The target is a bacterial excisionase family DNA binding protein.

Target sequence: MRSAPKPASVTIAELAEQWGCSDKTVRRLISSGQLPAYRVGKRLIRILQEDADSFARRIPSAKVVA

Starting antibody Fv, numbered sequentially along each chain: VH: QVQLQQSGPRLVRPSQTLSLTCAISGDSVSSTDAAWSWIRQSPSRGLEWLGRTYYLPRWLNDYAVSVKSRITVNPDTSRNQFTLQLNSVTPEDTALYYCARQNFDDDSLSHAFDYWGQGTLVTVSS VL: QSALTQPASVSGSPGQSITISCTGTSSDIRYYNYLSWYQQHPDKAPKVLLYEASKRPSGVSSRFSGSKSGNTASLTISGLQAEDQADYHCSSRASPTDTVFGGGTKLTVL

A model of the two together, with the target as the first chain:
């Protein structure tokens, strides 16, 4: 259910679902240095939820603000 | 070969804290390839994931909504173990408690609980 | 907390094939590959049987297979044997965050 708390960290796919965007968008933000991420295991990348929330709070330039 | 060995009391009084320990051999609790979970099982609710601890780049926790206000899962790197504390227990917390490793490695058993402790039946009763 | 639905029980005779379903949401089943199946014999811890919906760990018989279609994952056991009598659990992530298990299915081998 949507009332469950956010996890402390997410994968690229999980964050894309949370934000309603493509995996490619999240990967671009990571590769450009705009969104911190951490390697786990051989190929897994995880993003701290607090870093994702901080990025979203800054209102990406593509969003309209009245 | 990874093995998980549980310990802790089997009888807990209502309103007290349930505390269990899971000792790890064959892997490290600080491994970046895994998360360390507690799962319980009862006839009425089946298997129920409670929470986990894992390292990235600091110790993190995720807890199930149903117990989030009462649960703490902590690593102990010096003893290579992790613990469960569940506060303010009631008879509804009576269950068989398992610790388990959740694999984060893309190359094997991705996201599965691949190693389980032997189980500890905890009864909450007056 | 159980967001995954399984039948409470299924039965079959030796040599037959049976299928156990696990139904969730699109996030739980369709879009992600986090679905696992566990076999649990009486008085034993669960043992992983399948991961990523259809992949078998080393040591698991090819009689166990998995698939998914829409919001439903399926575990199929072919050539049913007496030792397959056990409880079977599916697991996936909950949308948006938590790991969840299905309610479990008791398989009886007649």
């Amino acid at each position: 259910m949507r009332s469950a708390p956010k996890p402390a960290s997410v994968t690229i796919a999980e964050l894309a679902e949370q934000w309603g965007c493509s995996d490619k968008t999240v990967r671009r933000l990571i590769s450009s240095g705009q969104l911190p991420a951490y390697r786990v295991g051989k190929r897994l990348i995880r993003i701290l939820q607090e870093d994702a929330d901080s990025f979203a709070r800054r209102i990406p330039s593509a969003k309209v603000v009245a | 070969q990874v093995q998980l060995q549980q310990s802790g009391p089997r009888l807990v009084r209502p309103s007290q804290t349930l505390s269990l320990t899971c000792a790890i051999s064959g892997d490290s609790v600080s491994s970046t390839d895994a998360a360390w979970s507690w799962i319980r099982q009862s006839p009425s609710r089946g298997l129920e994931w409670l929470g986990r601890t894992y390292y990235l780049p600091r110790w993190l926790n995720d807890y199930a909504v149903s117990v989030k206000s009462r649960i703490t899962v902590n690593p102990d790197t010096s003893r290579n173990q992790f613990t469960l504390q569940l506060n303010s227990v009631t008879p509804e917390d009576t269950a068989l408690y398992y610790c388990a490793r959740q694999n984060f490695d893309d190359d094997s058993l991705s996201h599965a609980f691949d190693y389980w402790g032997q189980g500890t039946l905890v009864t909450v009763s007056s | 907390q159980s967001a995954l639905t399984q039948p409470a029980s299924v039965s079959g005779s030796p040599g037959q094939s049976i299928t156990i379903s696990c139904t969730g949401t699109s996030s739980d089943i369709r879009y992600y590959n986090y679905l696992s199946w566990y076999q649990q014999h009486p008085d034993k811890a669960p043992k992983v049987l399948l991961y990523e919906a259809s992949k078998r760990p080393s040591g698991v018989s090819s009689r166990f297979s998995g698939s998914k279609s829409g919001n439903t994952a399926s575990l199929t056991i072919s050539g049913l044997q007496a030792e397959d009598q056990a409880d079977y659990h599916c697991s996936s992530r909950a949308s948006p965050t938590d790991t969840v298990f299905g309610g479990g299915t008791k398989l009886t081998v007649l």

All structures and outcomes here come from computed predictions of the interface, not from measurements.

## Variant 1: heavy-chain L56W and D106W

With L to W at heavy-chain position 56 and D to W at heavy-chain position 106, predicted binding is far weaker. In the starting design, L56 in CDR-H2 lies against target Y38, V40 and R46, while D106 in CDR-H3 meets target L44. The variant cannot be placed reliably on the target. The indole rings may be too bulky, but their effects cannot be separated. The starting design remains the baseline.

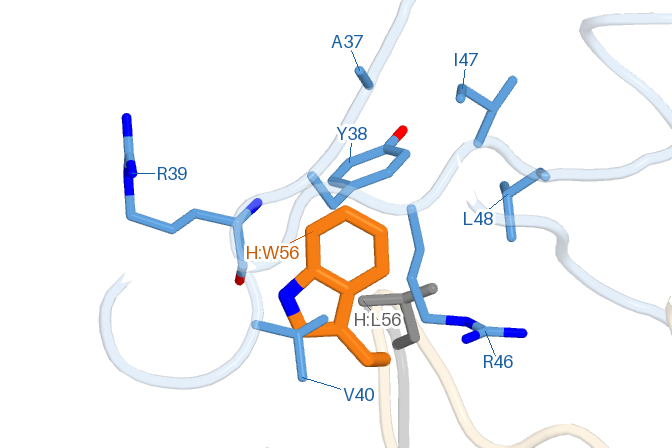
Heavy-chain L56W laid onto the earlier pose near target Y38, V40 and R46, with the old side chain gray, the new one orange and target residues blue. In every panel, a dashed line is a polar contact in that particular model; the text goes by what most predictions agree on, which may be fewer bonds.

## Variant 2: heavy-chain P57A

Changing P to A at heavy-chain position 57 increases predicted affinity. This CDR-H2 proline touches target Y38 and L48, whereas alanine keeps only Y38. Neighboring heavy-chain L56 picks up target L48 and releases V40, and light-chain Y32 loses its hydrogen bond to the target A13 backbone. Removing the proline ring may let the loop settle more comfortably on this hydrophobic patch. A57 joins the baseline.

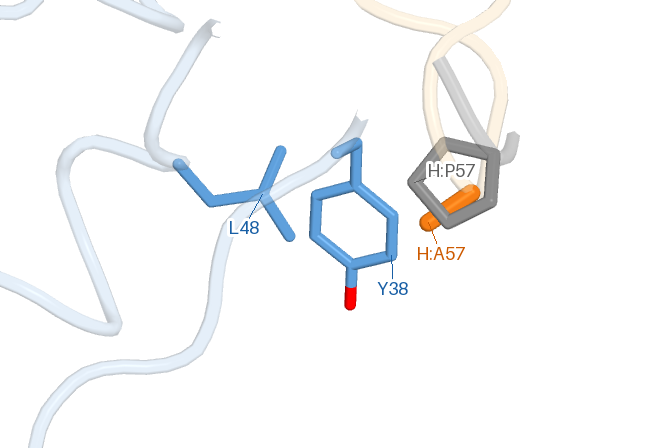
Heavy-chain P57A beside target Y38 and L48.

## Variant 3: heavy-chain L109Y

The substitution of L to Y at heavy-chain position 109 leaves predicted binding about the same. Neither side chain at this CDR-H3 site makes a persistent contact with the target. Elsewhere, a salt bridge between light-chain R93 and target E14 disappears without evident cost. The baseline keeps leucine.

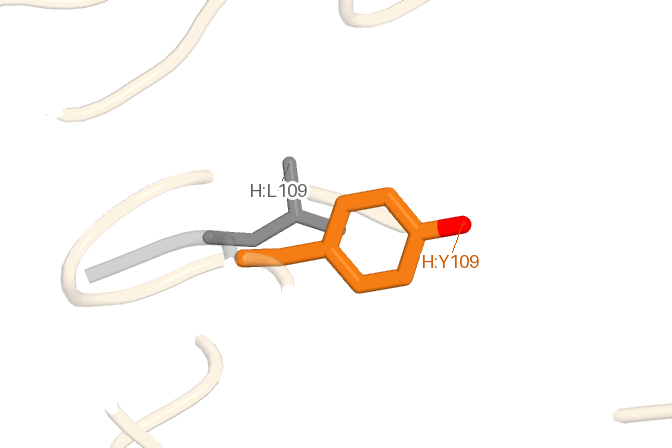
Heavy-chain L109Y, with no target residue close enough to draw.

## Variant 4: heavy-chain L60K and light-chain Y32G

Pairing L to K at heavy-chain position 60 with Y to G at light-chain position 32 makes the antibody much less likely to bind, by the model. In the baseline, L60 in CDR-H2 rests on target A8 and L48, and Y32 in CDR-L1 covers target A13 and E17, hydrogen bonding to the latter. No dependable pose emerges for the variant. Lysine brings charge to a nonpolar contact and glycine removes an entire ring, so either could be responsible. Neither is kept.

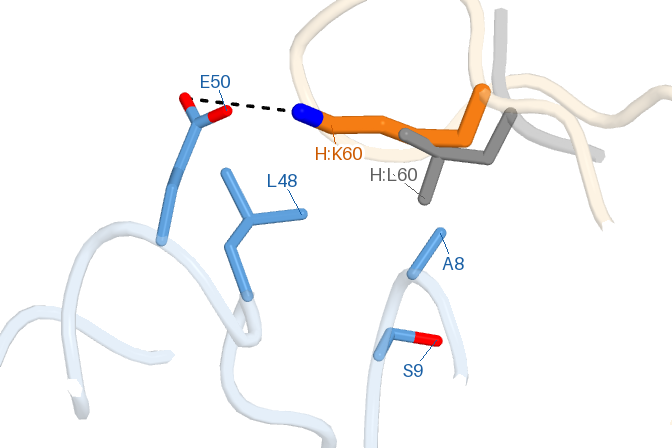
Heavy-chain L60K with target A8, S9, L48 and E50.

## Variant 5: heavy-chain D106L and light-chain P96N

Here D to L at heavy-chain position 106 accompanies P to N at light-chain position 96, and predicted affinity decreases sharply. Baseline D106 lies against target R43 and L44 and hydrogen bonds to the L44 backbone, while P96 in CDR-L3 touches target P7. The variant's placement is too uncertain to show new contacts. A leucine side chain cannot hydrogen bond, and asparagine may loosen CDR-L3, but neither explanation is tested alone. The baseline stands.

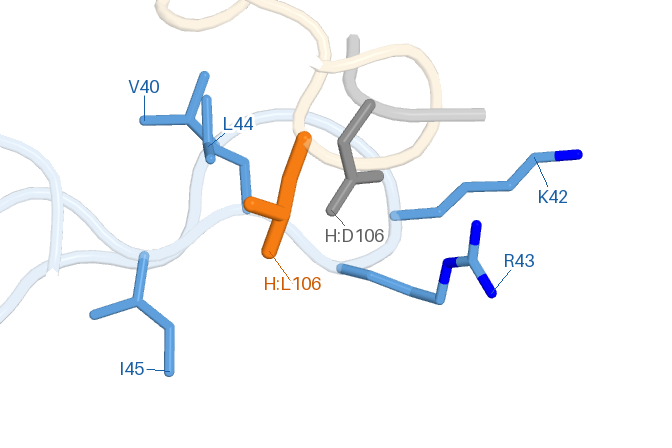
Heavy-chain D106L laid onto the earlier pose near target K42, R43 and L44.

## Variant 6: heavy-chain D107Q

After D to Q at heavy-chain position 107, predicted affinity is essentially unchanged. The CDR-H3 aspartate touches target K42 and forms a salt bridge with target R43. Glutamine contacts both and hydrogen bonds to K42, which may compensate for the lost charge pair. The baseline retains D107.

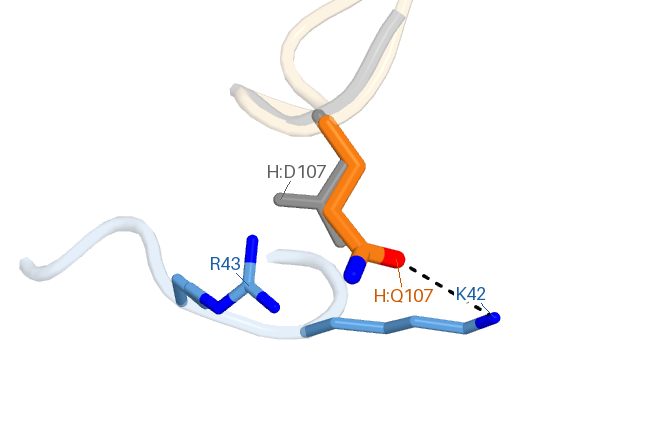
Heavy-chain D107Q beside target K42 and R43.

## Variant 7: heavy-chain L56N

On its own, L to N at heavy-chain position 56 gives much weaker predicted binding. Leucine nestles among target Y38, R46 and L48, and with asparagine the model finds no convincing arrangement of the complex. The two side chains are similar in size, which suggests that the problem is a polar amide on a surface that prefers hydrocarbon. Leucine stays.

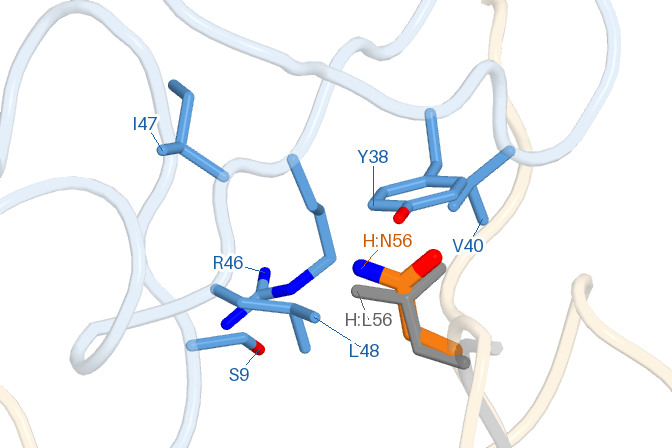
Heavy-chain L56N laid onto the earlier pose among target Y38, R46 and L48.

## Variant 8: light-chain D98L

Going from D to L at light-chain position 98 makes predicted binding stronger. Neither residue at this CDR-L3 site engages the target consistently, so direct contacts do not explain the gain. An effect on the loop's shape or charge is possible. L98 is carried forward alongside heavy-chain A57.

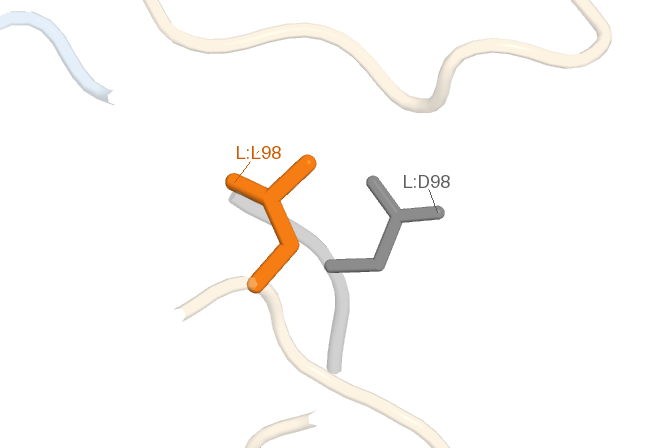
Light-chain D98L, with no target residue near enough to show.

## Variant 9: light-chain S95I

With S to I at light-chain position 95, the antibody is about as likely to bind as the baseline, by the model. Serine in CDR-L3 has no lasting target contact, whereas isoleucine reaches target E17. A hydrocarbon touching a charged residue probably offers little, and the substitution is not kept.

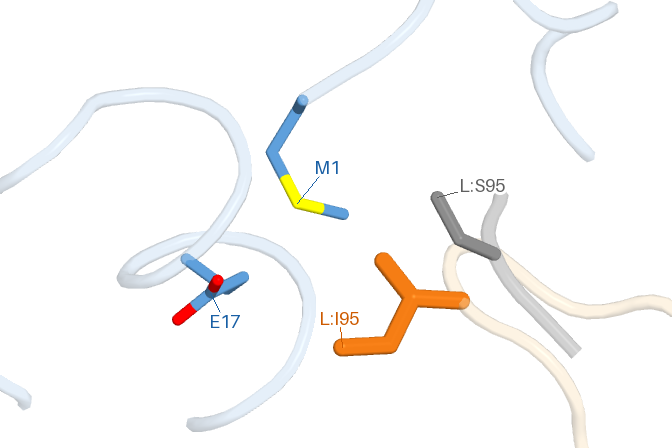
Light-chain S95I with target M1 and E17.

## Variant 10: heavy-chain A57M and light-chain P96V

Combining A to M at heavy-chain position 57 with P to V at light-chain position 96 decreases predicted affinity. Methionine rests on target Y38 just as alanine does. Proline only grazes target P7, valine grazes P7 and E17, and light-chain T97 gains a contact with target K6. These small shifts do not explain the decrease or assign it to either substitution. The baseline is unchanged.

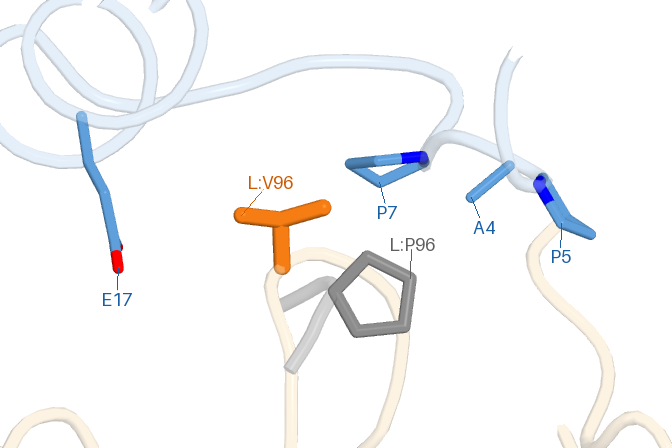
Light-chain P96V near target A4, P5, P7 and E17.

## Variant 11: heavy-chain Y54F

The change from Y to F at heavy-chain position 54 makes predicted binding far weaker. This CDR-H2 tyrosine hydrogen bonds to both the backbone and the side chain of target S9. Phenylalanine lies against target A8 and S9 but cannot make those bonds, and heavy-chain L60 also loses contact with target L48. Since only the hydroxyl is removed, it probably acts as an anchor that helps position the surrounding loop. Tyrosine is retained.

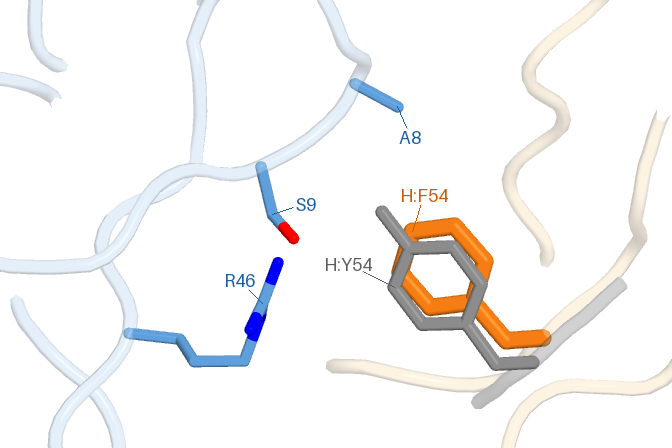
Heavy-chain Y54F beside target A8, S9 and R46.

## Variant 12: heavy-chain L109Y and light-chain T97E

When L to Y at heavy-chain position 109 comes with T to E at light-chain position 97, predicted affinity increases. Position 109 still has no stable target partner. In CDR-L3, T97 touches target P7; E97 gives up that contact, and neighboring light-chain L98 takes it over. Light-chain D28 also comes close to target E17, a potentially repulsive pairing.

Leucine against a proline ring is a plausible source of the gain. The neutral result for L109Y in variant 3 points toward T97E, but that comparison uses an earlier baseline, so a joint effect remains possible. Both substitutions enter the baseline.

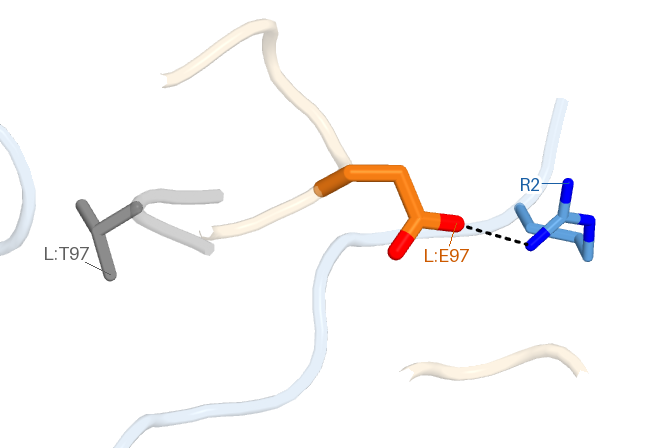
Light-chain T97E near target R2, with the old binder laid onto the new pose.

## Variant 13: heavy-chain T32V

Substituting T to V at heavy-chain position 32 has little effect on predicted binding. These similarly shaped side chains in CDR-H1 both merely brush target V40, so exchanging a hydroxyl for a methyl probably alters little at the interface. The baseline keeps threonine.

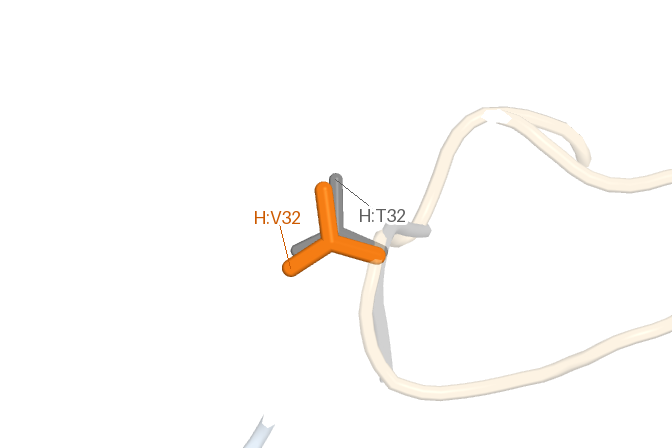
Heavy-chain T32V, with no target residue within drawing range.

## Variant 14: heavy-chain D107N

With D to N at heavy-chain position 107, predicted affinity holds roughly steady. In the current baseline, aspartate lies against target K42 and forms a salt bridge with it. Asparagine instead hydrogen bonds to target R43. Together with the glutamine result, this suggests that a neutral polar group serves about as well as a negative charge here. D107 remains.

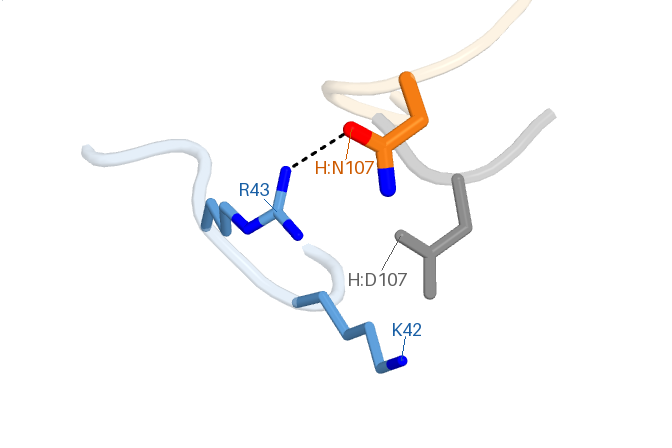
Heavy-chain D107N next to target K42 and R43.

## Variant 15: light-chain Y32W

Changing Y to W at light-chain position 32 gives predicted binding comparable to the baseline. Both rings cover target A13, E14 and E17, but tryptophan lacks tyrosine's hydrogen bond to E17. Either that bond contributes little or the larger ring makes up for it. In contrast to heavy-chain Y54, this tyrosine appears replaceable, though it stays in the baseline.

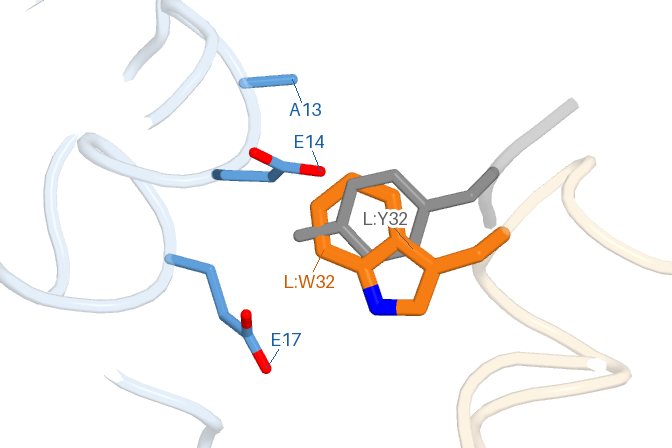
Light-chain Y32W against target A13, E14 and E17.

## Variant 16: heavy-chain L60I and light-chain R93K

Together, L to I at heavy-chain position 60 and R to K at light-chain position 93 leave the antibody far less likely to bind, by the model. Baseline L60 contacts target A8 and L48, and R93 in CDR-L3 forms a salt bridge with target E17. The variant has no trustworthy pose. Hydrophobicity and charge are preserved, so the branching of leucine or the reach and geometry of arginine may matter, though the pair cannot tell us which. Both substitutions are dropped.

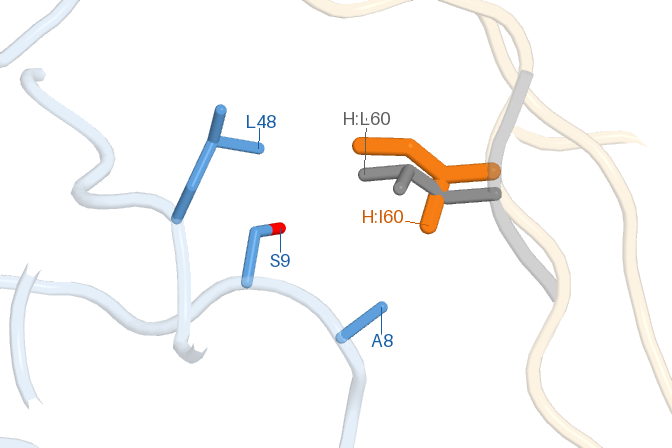
Heavy-chain L60I near target A8, S9 and L48.

## Variant 17: heavy-chain L56Y

For L to Y at heavy-chain position 56, predicted affinity decreases greatly. Leucine's fit against target Y38, R46 and L48 gives way to a complex the model cannot settle. Tyrosine is probably too large or too flat for the site. Taken with asparagine, and less directly with the tryptophan pair, this suggests a need for a medium-sized aliphatic side chain. The baseline keeps L56.

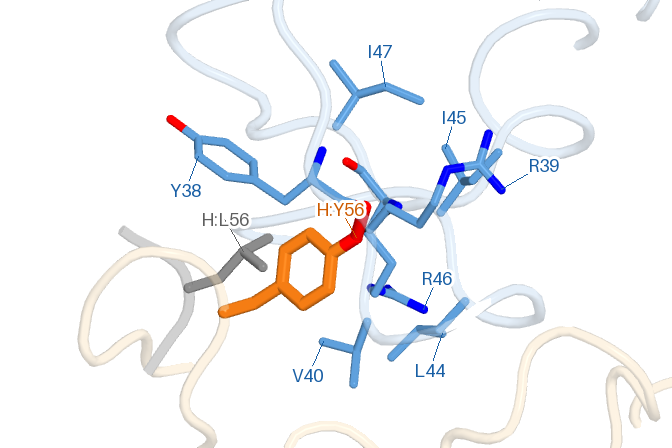
Heavy-chain L56Y laid onto the earlier pose near target Y38, V40 and R46.

## Variant 18: heavy-chain F104L

The substitution of F to L at heavy-chain position 104 leaves predicted binding much as it is. The CDR-H3 phenylalanine sits on target V40 and R46, whereas leucine only skims V40, L44 and R46. Heavy-chain D106 also stops leaning on target R43. The looser fit costs nothing evident, suggesting that the ring is not essential. Leucine is not adopted.

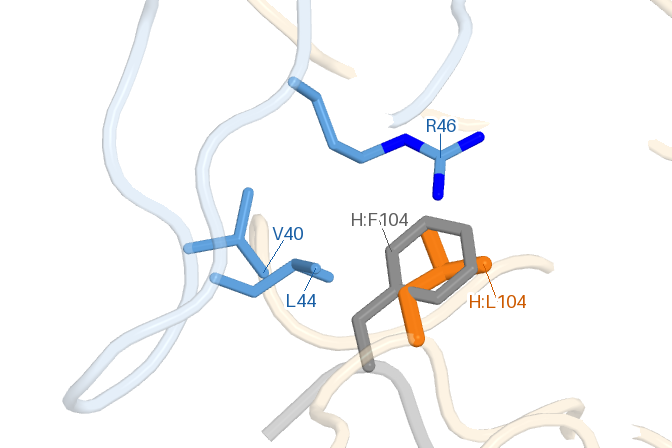
Heavy-chain F104L with target V40, L44 and R46.

## The resulting design

The best design carries heavy-chain P57A and L109Y with light-chain D98L and T97E. Its predicted binding is far stronger than that of the starting antibody, although confidence in the modelled interface is only moderate.

Final sequence: VH: QVQLQQSGPRLVRPSQTLSLTCAISGDSVSSTDAAWSWIRQSPSRGLEWLGRTYYLARWLNDYAVSVKSRITVNPDTSRNQFTLQLNSVTPEDTALYYCARQNFDDDSYSHAFDYWGQGTLVTVSS VL: QSALTQPASVSGSPGQSITISCTGTSSDIRYYNYLSWYQQHPDKAPKVLLYEASKRPSGVSSRFSGSKSGNTASLTISGLQAEDQADYHCSSRASPELTVFGGGTKLTVL

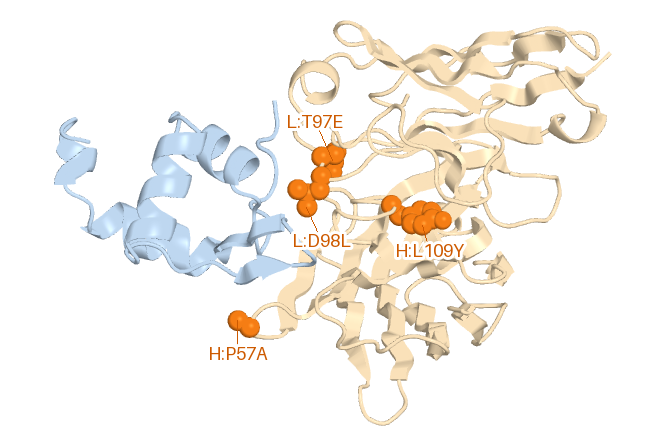
The whole final complex, with the target pale blue, the binder pale orange and side chains that differ from the start as orange spheres.

## What this target wants

The predictions most clearly favor a precise fit from heavy-chain CDR-H2: a tyrosine at position 54 to hydrogen bond with target S9, and a leucine at 56 against target Y38, R46 and L48. Alanine is preferred over proline at heavy-chain position 57. Nearby, heavy-chain R58 pairs with target E50, though its contribution is untested.

The predictions also support keeping heavy-chain L60 on target A8 and L48, heavy-chain D106 bonded to target R43 and L44, and light-chain R93 paired with target E17. Evidence for changing these comes only from paired substitutions, so their individual importance is uncertain.

Other sites allow more freedom. Light-chain position 32 accepts tyrosine or tryptophan over the target helix at A13, E14 and E17. Heavy-chain position 107 accepts an acid or an amide beside target K42 and R43, and heavy-chain position 104 accepts phenylalanine or leucine. The model favors light-chain L98, which ends up against target P7, and light-chain E97 together with heavy-chain Y109, although neither of that pair steadily touches the target.

The changes to avoid, by these predictions, are removing the hydroxyl of heavy-chain Y54 and placing a polar or bulky aromatic residue at heavy-chain position 56. Even conservative substitutions can be costly at the main contacts, while the predicted gains come from positions beside them or outside the direct interface.